The target was a short-chain dehydrogenase from an unclassified Mesorhizobium.

Target sequence: MTDPEKKSVVVTGAAGGMGQAICKKFVANGYFFIAGDANAARLIDSIGELNRSGQNAVAKPGDLRSKAYCEDLIDEAIGLTRAAGRPG

Starting nanobody, numbered sequentially along the chain: QVQLVESGGGSVQAGGSLRLSCAASGVFSILSLVGWFRQAPGKQREFVAAIERDGITAYYADSVKGRFTITRDNAKNTMYLQMDSLKPEDTAVYYCNAEESSRERGIRSYWGQGTQVTVSS

A model of the two together, with the target as the first chain:
């Protein structure tokens, strides 16, 4: 089987109990995922645990009330930087 | 590919200080979040501190706030953890961790091999 095209999702509330379960499921199914939560320490702790086995997940702490933060979460998930607009 | 190598671990008395370094082979500046985790015997690996690409936005576990300081030097491909007012509870293997997110390479997570910190009472 050839490597599948990587898929990406955003999970908010990722540090919570339901969020952690959702993140584990996405990692198990081969997704990239960007995990957002205002509780930075808890978020980074849980994502680091998921990544002990080399999983493809990123913790991106921030305030969900911030439009810029929410846009950054989405841009990261679809592989675009806010500043650059990726050619090709 | 990024390889992470920790240094600066060792033994110290309670109340003492240590400075850990994590040197990266590769392009450190593209790493979005870099930081430290630690694992004490019989415990789960736990978050200690992290710092964003900007070198300014830092996060700390509650247990180390006010005692530990993380810094990041993208030009030198190195990050540091200054650990002050050390307690026996800080005894653990400390692991450097980095996260990459880019369109070209996707999402990558990197771990160092760990460095031992021992704090005697």
């Amino acid at each position: 089987m050839t490597d599948p095209e990587k898929k990406s999702v955003v999970v908010t509330g990722a540090a919570g109990g339901m969020g952690q379960a959702i993140c584990k499921k996405f990692v198990a199914n081969g997704y990239f995922f960007i995990a957002g939560d205002a509780n930075a320490a808890r978020l980074i702790d849980s994502i680091g645990e998921l990544n002990r086995s080399g999983q493809n997940a990123v913790a991106k702490p921030g305030d969900l009330r911030s439009k810029a933060y929410c846009e950054d979460l989405i841009d990261e998930a679809i592989g675009l930087t806010r500043a650059a607009g990726r050619p090709g | 590919q990024v390889q992470l190598v920790e240094s600066g671990g060792g033994s110290v008395q309670a109340g003492g200080s240590l400075r850990l370094s994590c040197a990266a082979s590769g392009v450190f500046s593209i790493l979005s979040l870099v930081g430290w985790f630690r694992q004490a015997p019989g415990k789960q690996r736990e978050f200690v501190a992290a710092i964003e690409r900007d070198g300014i936005t830092a996060y700390y576990a509650d247990s180390v706030k006010g005692r530990f300081t993380i810094t990041r030097d993208n030009a030198k491909n190195t990050m540091y953890l200054q650990m002050d007012s050390l307690k026996p509870e800080d005894t653990a293997v400390y692991y450097c961790n980095a996260e990459e997110s880019s369109r070209e390479r996707g999402i990558r997570s990197y771990w160092g091999q760990g460095t031992q910190v021992t704090v005697s009472s």

All structures and binding outcomes here were predicted by computer, and none was measured in the lab.

## Design 1: S101T/I107H

Both edits fell in the binder's CDR3 loop, where S101 hydrogen-bonded to target E76 and I107 rested against target F32, N56, A57 and V58. When S101T/I107H was introduced, the predicted complex was far weaker. The binder could not be placed reliably, leaving no new contacts to explain the loss. The starting sequence remained the template, the design on which further edits were made.

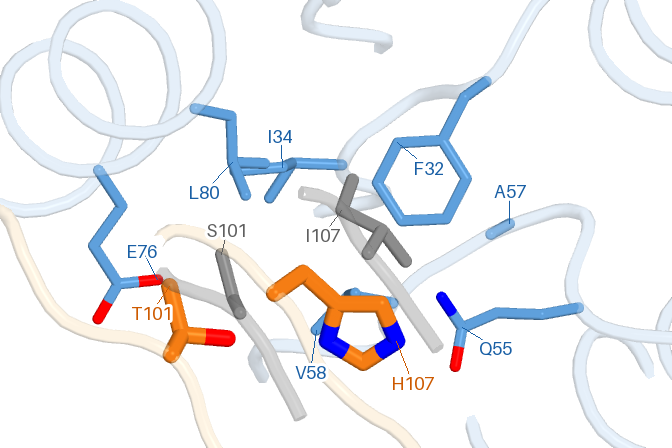
S101T/I107H near target F32, V58, E76 and L80, with old side chains in gray, new ones in orange and target residues in blue. The close-ups each come from a single predicted structure, whose polar contacts are dashed; the discussion ignores those that don't recur across predictions.

## Design 2: R105G/S109V

In CDR3, R105 had no lasting contact with the target, while S109 lay against target N51. R105G/S109V was a predicted gain for binding and became the template. V109 reached both N51 and Q55 on the target, G105 grazed target A83, and binder E99 settled against target V58. Valine's extra nonpolar surface may have improved the fit, or glycine may have relaxed the loop.

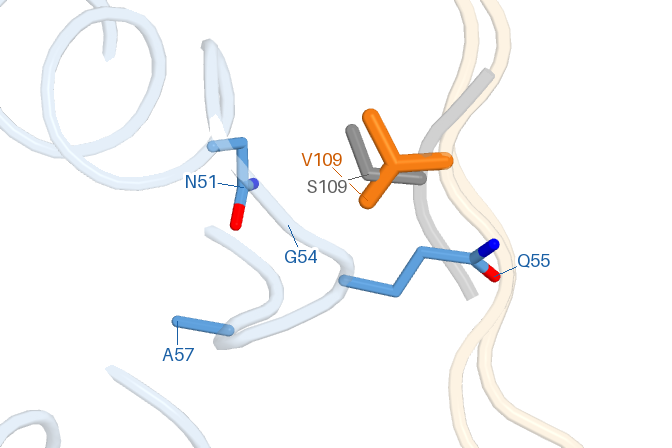
S109V beside target N51, G54, Q55 and A57.

## Design 3: G106W/V109H

G106 in CDR3 skimmed target L80 and A83, and V109 leaned on target N51 and Q55. Carrying G106W/V109H, the binder was expected to bind far less readily. H109 hydrogen-bonded to target N51 and the backbone of A57, but W106 found no stable partner, and binder S101 lost its bond to target E76. Replacing flexible glycine with a bulky ring may have distorted the loop.

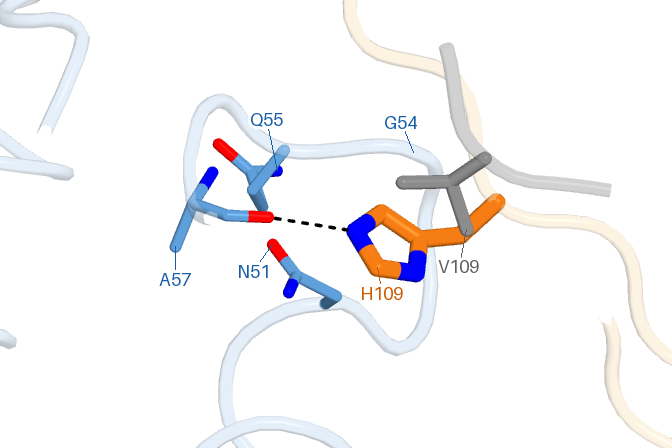
V109H with target N51, Q55 and A57.

## Design 4: E104Y/R108Y/V109S

Along CDR3, E104 brushed target A83, R108 brushed target Q55, and V109 sat against target N51 and Q55. As a variant of the template, E104Y/R108Y/V109S was a much weaker predicted binder. Y108 rested on target Q55 and binder S102 gained contacts with target E76 and L80, but Y104 had no steady partner and S109 hardly reached the target. Binder E99 also left target V58, and framework W111 lost a hydrogen bond to the target's N51 backbone. Those losses plausibly outweighed the gains.

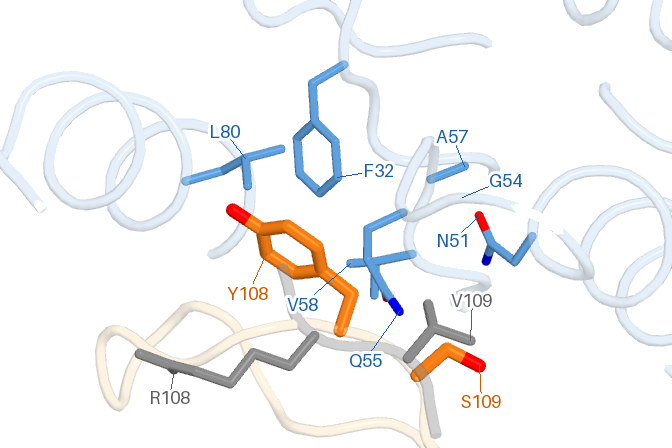
R108Y/V109S near target F32, N51 and Q55.

## Design 5: I107H/V109N

The binder's I107 covered a hydrophobic target patch of F32, A57, V58 and L80, while V109 met target N51 and Q55. The binder with I107H/V109N matched the template in predicted binding, and the edits were not kept. H107 retained target F32 and L80, and N109 touched target N51 while its backbone bonded to target Q55. New hydrogen bonds from binder S102 to target E76 may have offset the reduced packing. Histidine could evidently be tolerated at 107, casting suspicion on S101T in design 1.

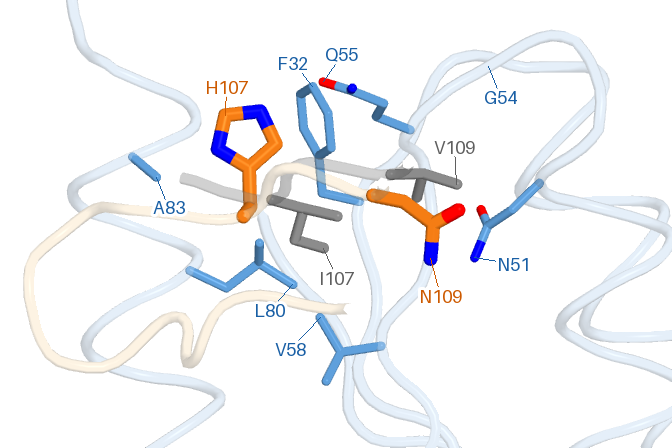
I107H/V109N among target F32, N51, Q55 and L80.

## Design 6: L31F/E104H

L31 in CDR1 made no consistent target contact, and E104 in CDR3 only grazed target A83. Set against the template, the L31F/E104H variant was a stronger predicted binder, and both edits were carried forward. Neither new side chain held a contact with the target, so the contacts do not explain the improvement.

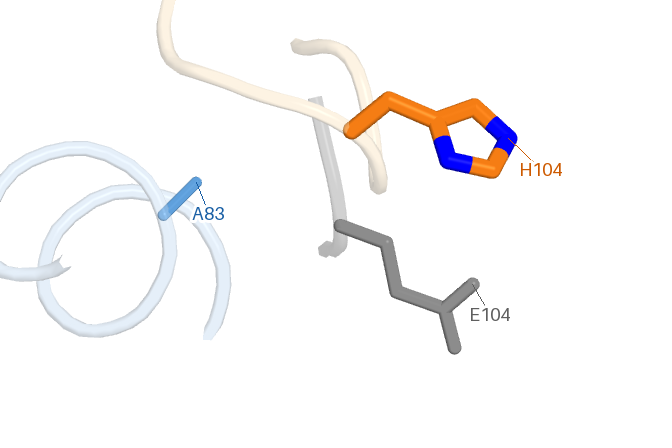
E104H and target A83.

## Design 7: S101T/R108V

In CDR3, S101 lay against target E76 and hydrogen-bonded to it, while R108 lightly touched target Q55. With S101T/R108V introduced, the modelled complex was far weaker. T101 met target V58 instead of E76, V108 had no lasting contact, and binder W111 lost its hold on target G48 and N51. Threonine has a hydroxyl just as serine does, but its added methyl may not fit here, which would also account for design 1.

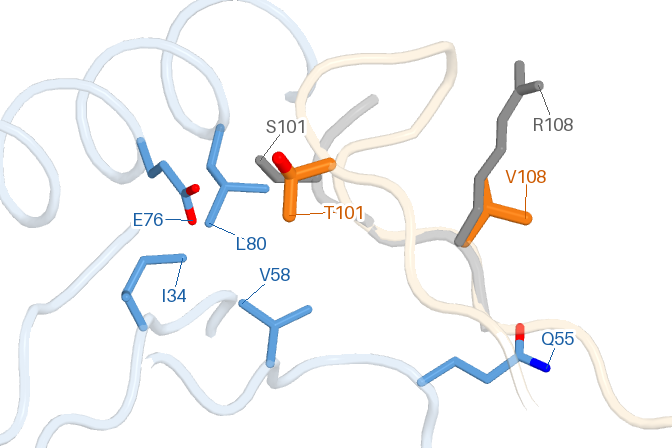
S101T/R108V with target Q55, V58 and E76.

## Design 8: G105A/I107K

The binder's G105 skimmed target A83, and I107 spanned target F32, Q55, A57, V58 and L80. G105A/I107K was predicted to be binding-neutral, and the template stayed as it was. A105 made no steady contact, and K107 kept only target Q55. However, binder R108 now lay against target F32 and bonded through its backbone to target Q55, suggesting that a neighbor could take over part of isoleucine's job.

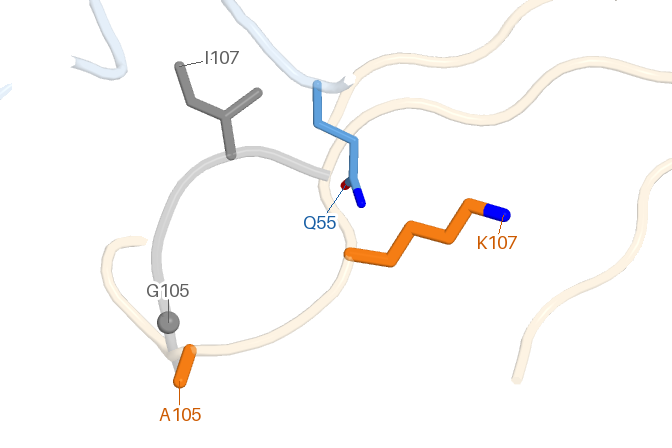
G105A/I107K near target Q55, with the old binder laid onto the new pose.

## Design 9: I107P/V109S

I107 occupied the patch around target F32, and V109 rested on target N51 and Q55. With I107P/V109S in CDR3, the binder was expected to bind less readily. P107 covered much the same patch, and S109 touched target N51 and made a backbone hydrogen bond to target Q55. Binder W111, though, lost its bond to the target's N51 backbone. The same loss accompanied V109S in design 4, so valine may help position this stretch of the binder.

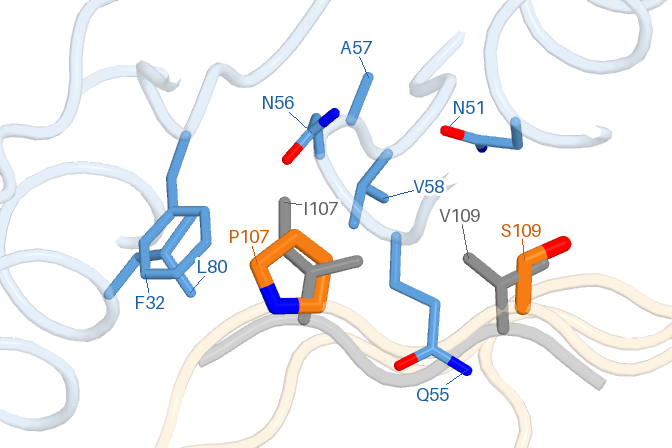
I107P/V109S against target F32, N51, Q55, V58 and L80.

## Design 10: S101K/G105N

S101 in CDR3 offered a hydrogen bond to target E76, and G105 just reached target A83. The binder with S101K/G105N fell far short of the template in predicted binding. No reliable arrangement of the complex emerged. Lysine could in principle pair with glutamate, but its long side chain may have lacked room, and a cost from G105N cannot be excluded.

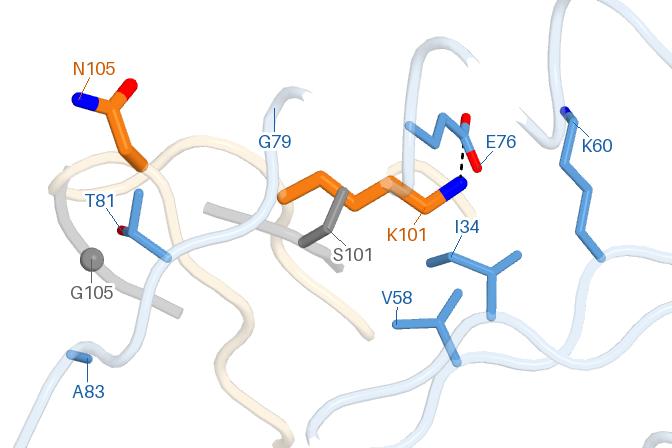
S101K/G105N near target V58, K60, E76 and A83.

## Design 11: G106V/V109K

The binder's G106 brushed target L80 and A83, while V109 contacted target N51 and Q55. Compared with the template, the G106V/V109K variant was a far weaker predicted binder. Its position on the target was too uncertain to read contacts from. As in design 3, the cause could have been the loss of glycine's flexibility, a larger residue at 109, or both.

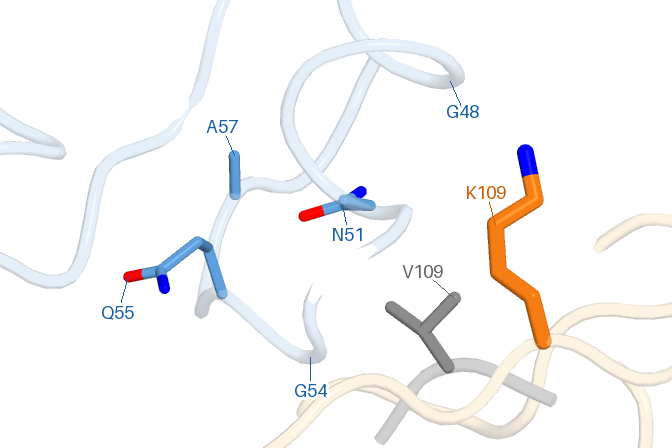
V109K beside target G48, N51, Q55 and A57.

## Design 12: G105F/I107H

In CDR3, G105 grazed target A83, and I107 lay across the patch containing target F32, V58 and L80. When G105F/I107H was introduced, the computed complex was much weaker. F105 only skimmed target A83, H107 scarcely reached target Q55, and binder S101 no longer nestled against target E76. Unlike in design 8, no neighbor took over the vacated patch, which may explain the difference.

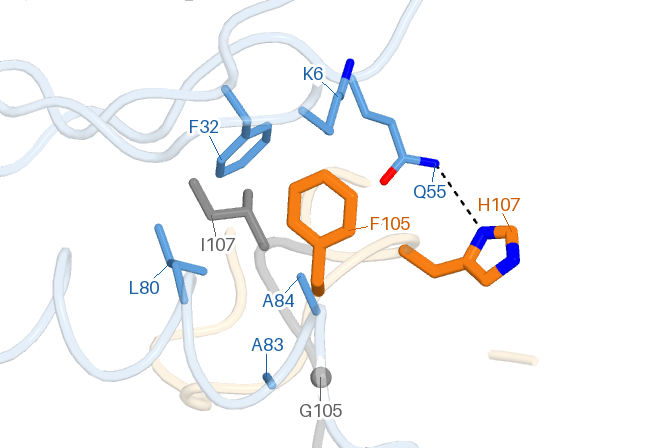
G105F/I107H near target F32, Q55, L80 and A83, with the old binder laid onto the new pose.

## Design 13: G105D/G106H

The adjacent CDR3 glycines made only glancing contact, G105 with target A83 and G106 with target L80 and A83. G105D/G106H was a predicted loss for binding. D105 brushed target F32 and R82, H106 had no stable partner, and binder S101 again lost its packing against target E76. The glycines probably mattered more for the loop shape they allowed than for what they touched.

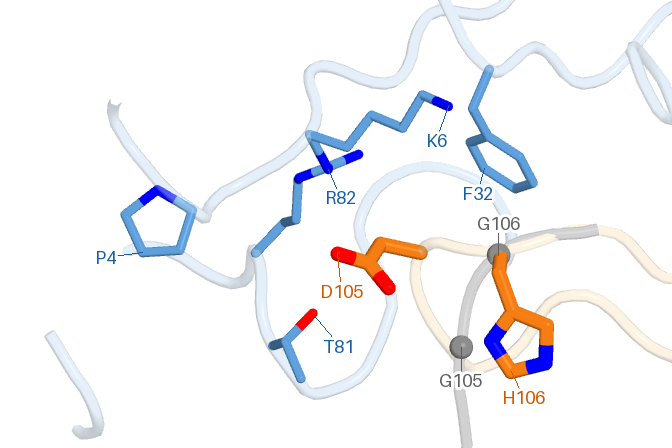
G105D/G106H near target F32, T81 and R82, with the old binder laid onto the new pose.

## Design 14: A50D/I107L

A50 in CDR2 lightly touched target I44, and I107 in CDR3 covered the patch around target F32. Carrying A50D/I107L, the binder was predicted to bind far less readily, and it could not be placed with confidence. Leucine is a mild substitute for isoleucine, so A50D is the likelier cause. It would put a negative charge beside hydrophobic target I44, which binder L33, F37, F47 and Y59 surrounded.

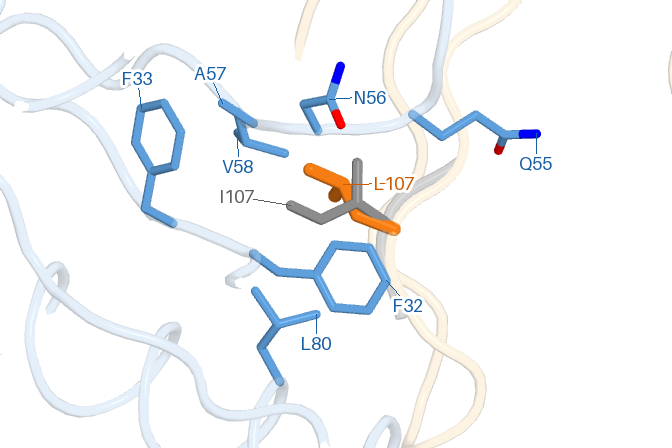
I107L near target F32, V58 and L80, with the variant laid onto the earlier design's pose.

## Design 15: S101A/I107N

The binder's S101 hydrogen-bonded to target E76, and I107 contacted target F32, Q55, A57, V58 and L80. As a variant of the template, S101A/I107N was predicted to be an equally effective binder, and it was not adopted. A101 rested against target E76 without the hydrogen bond, suggesting that small size mattered more here than the hydroxyl. N107 bonded to target Q55, and binder R108 again engaged target F32 and Q55, perhaps compensating for the missing isoleucine.

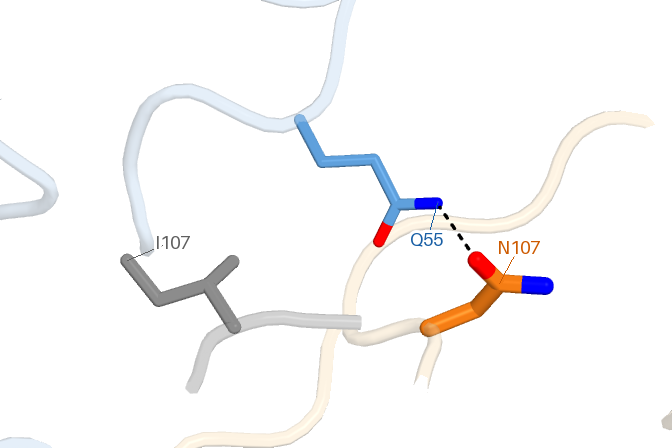
I107N and target Q55, with the old binder laid onto the new pose.

## Design 16: I30R/T57N/E99Q

I30 in CDR1 and T57 in CDR2 had no lasting target contacts, while E99 in CDR3 hydrogen-bonded to the backbone of target A59. The binder with I30R/T57N/E99Q was predicted to outbind the template and replaced it. Q99 kept that bond and lay against target V58, while binder R30 and N57 found no steady partners. Binder S102 gained hydrogen bonds to target E76, though S101 and V109 lost some packing. Glutamine's neutral amide may suit a site against the target's backbone better than a charge does, but the edit was never tested alone.

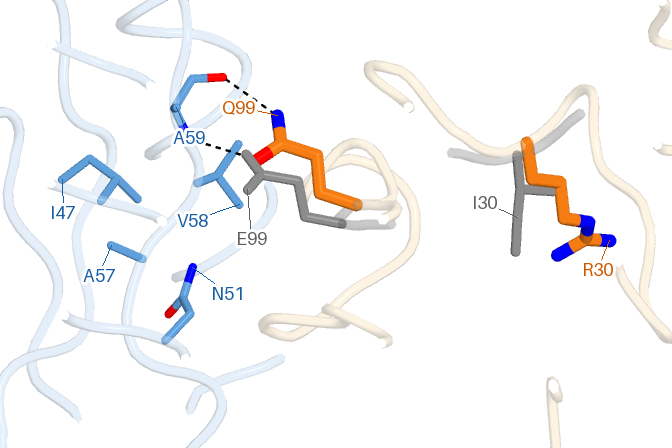
I30R/E99Q with target N51, A57, V58 and A59.

## What this target wants

Design 16 was the best overall, with far better predicted binding than the start and a confidently modelled interface. It carried I30R/L31F/T57N/E99Q/E104H/R105G/S109V.

Final sequence: QVQLVESGGGSVQAGGSLRLSCAASGVFSRFSLVGWFRQAPGKQREFVAAIERDGINAYYADSVKGRFTITRDNAKNTMYLQMDSLKPEDTAVYYCNAQESSRHGGIRVYWGQGTQVTVSS

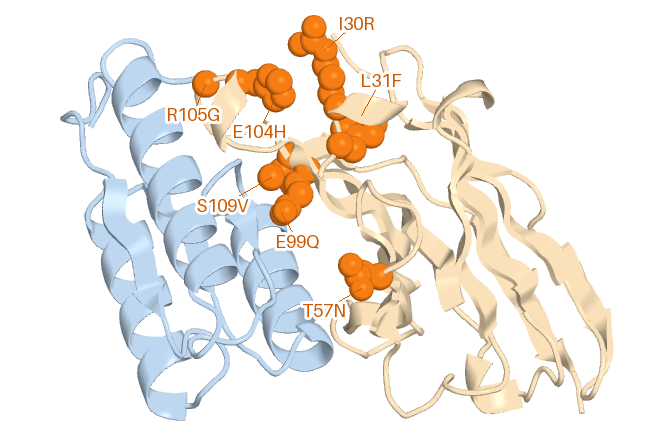
The whole final complex, with the target in pale blue, the binder in pale orange and side chains that differ from the start as orange spheres.

The predictions favor a hydrophobic, largely aromatic face against the target helix carrying I44 and G48. Binder L33, F37, F47, Y59 and W111 supplied it, though none was ever varied. In CDR3, they favor a hydrogen-bonding residue such as glutamine at 99 for the target's A59 backbone, and a small serine or alanine at 101. In the final model, binder S102 hydrogen-bonded to target E76, and binder R103 formed salt bridges with the target's acidic D72, D75 and E76.

Further along the binder's loop, the predictions favor glycine or alanine at 105, glycine at 106, and valine at 109 against target N51, with asparagine also tolerated there. Isoleucine at 107 suited the patch around target F32 and L80, and polar replacements broke even only when neighbors gained contacts.

They disfavor threonine or lysine at binder position 101, larger residues at 105 and 106, serine, histidine or lysine at 109, and an acidic residue at 50, beside target I44. Every design combined edits, so these preferences for individual positions remain inferences.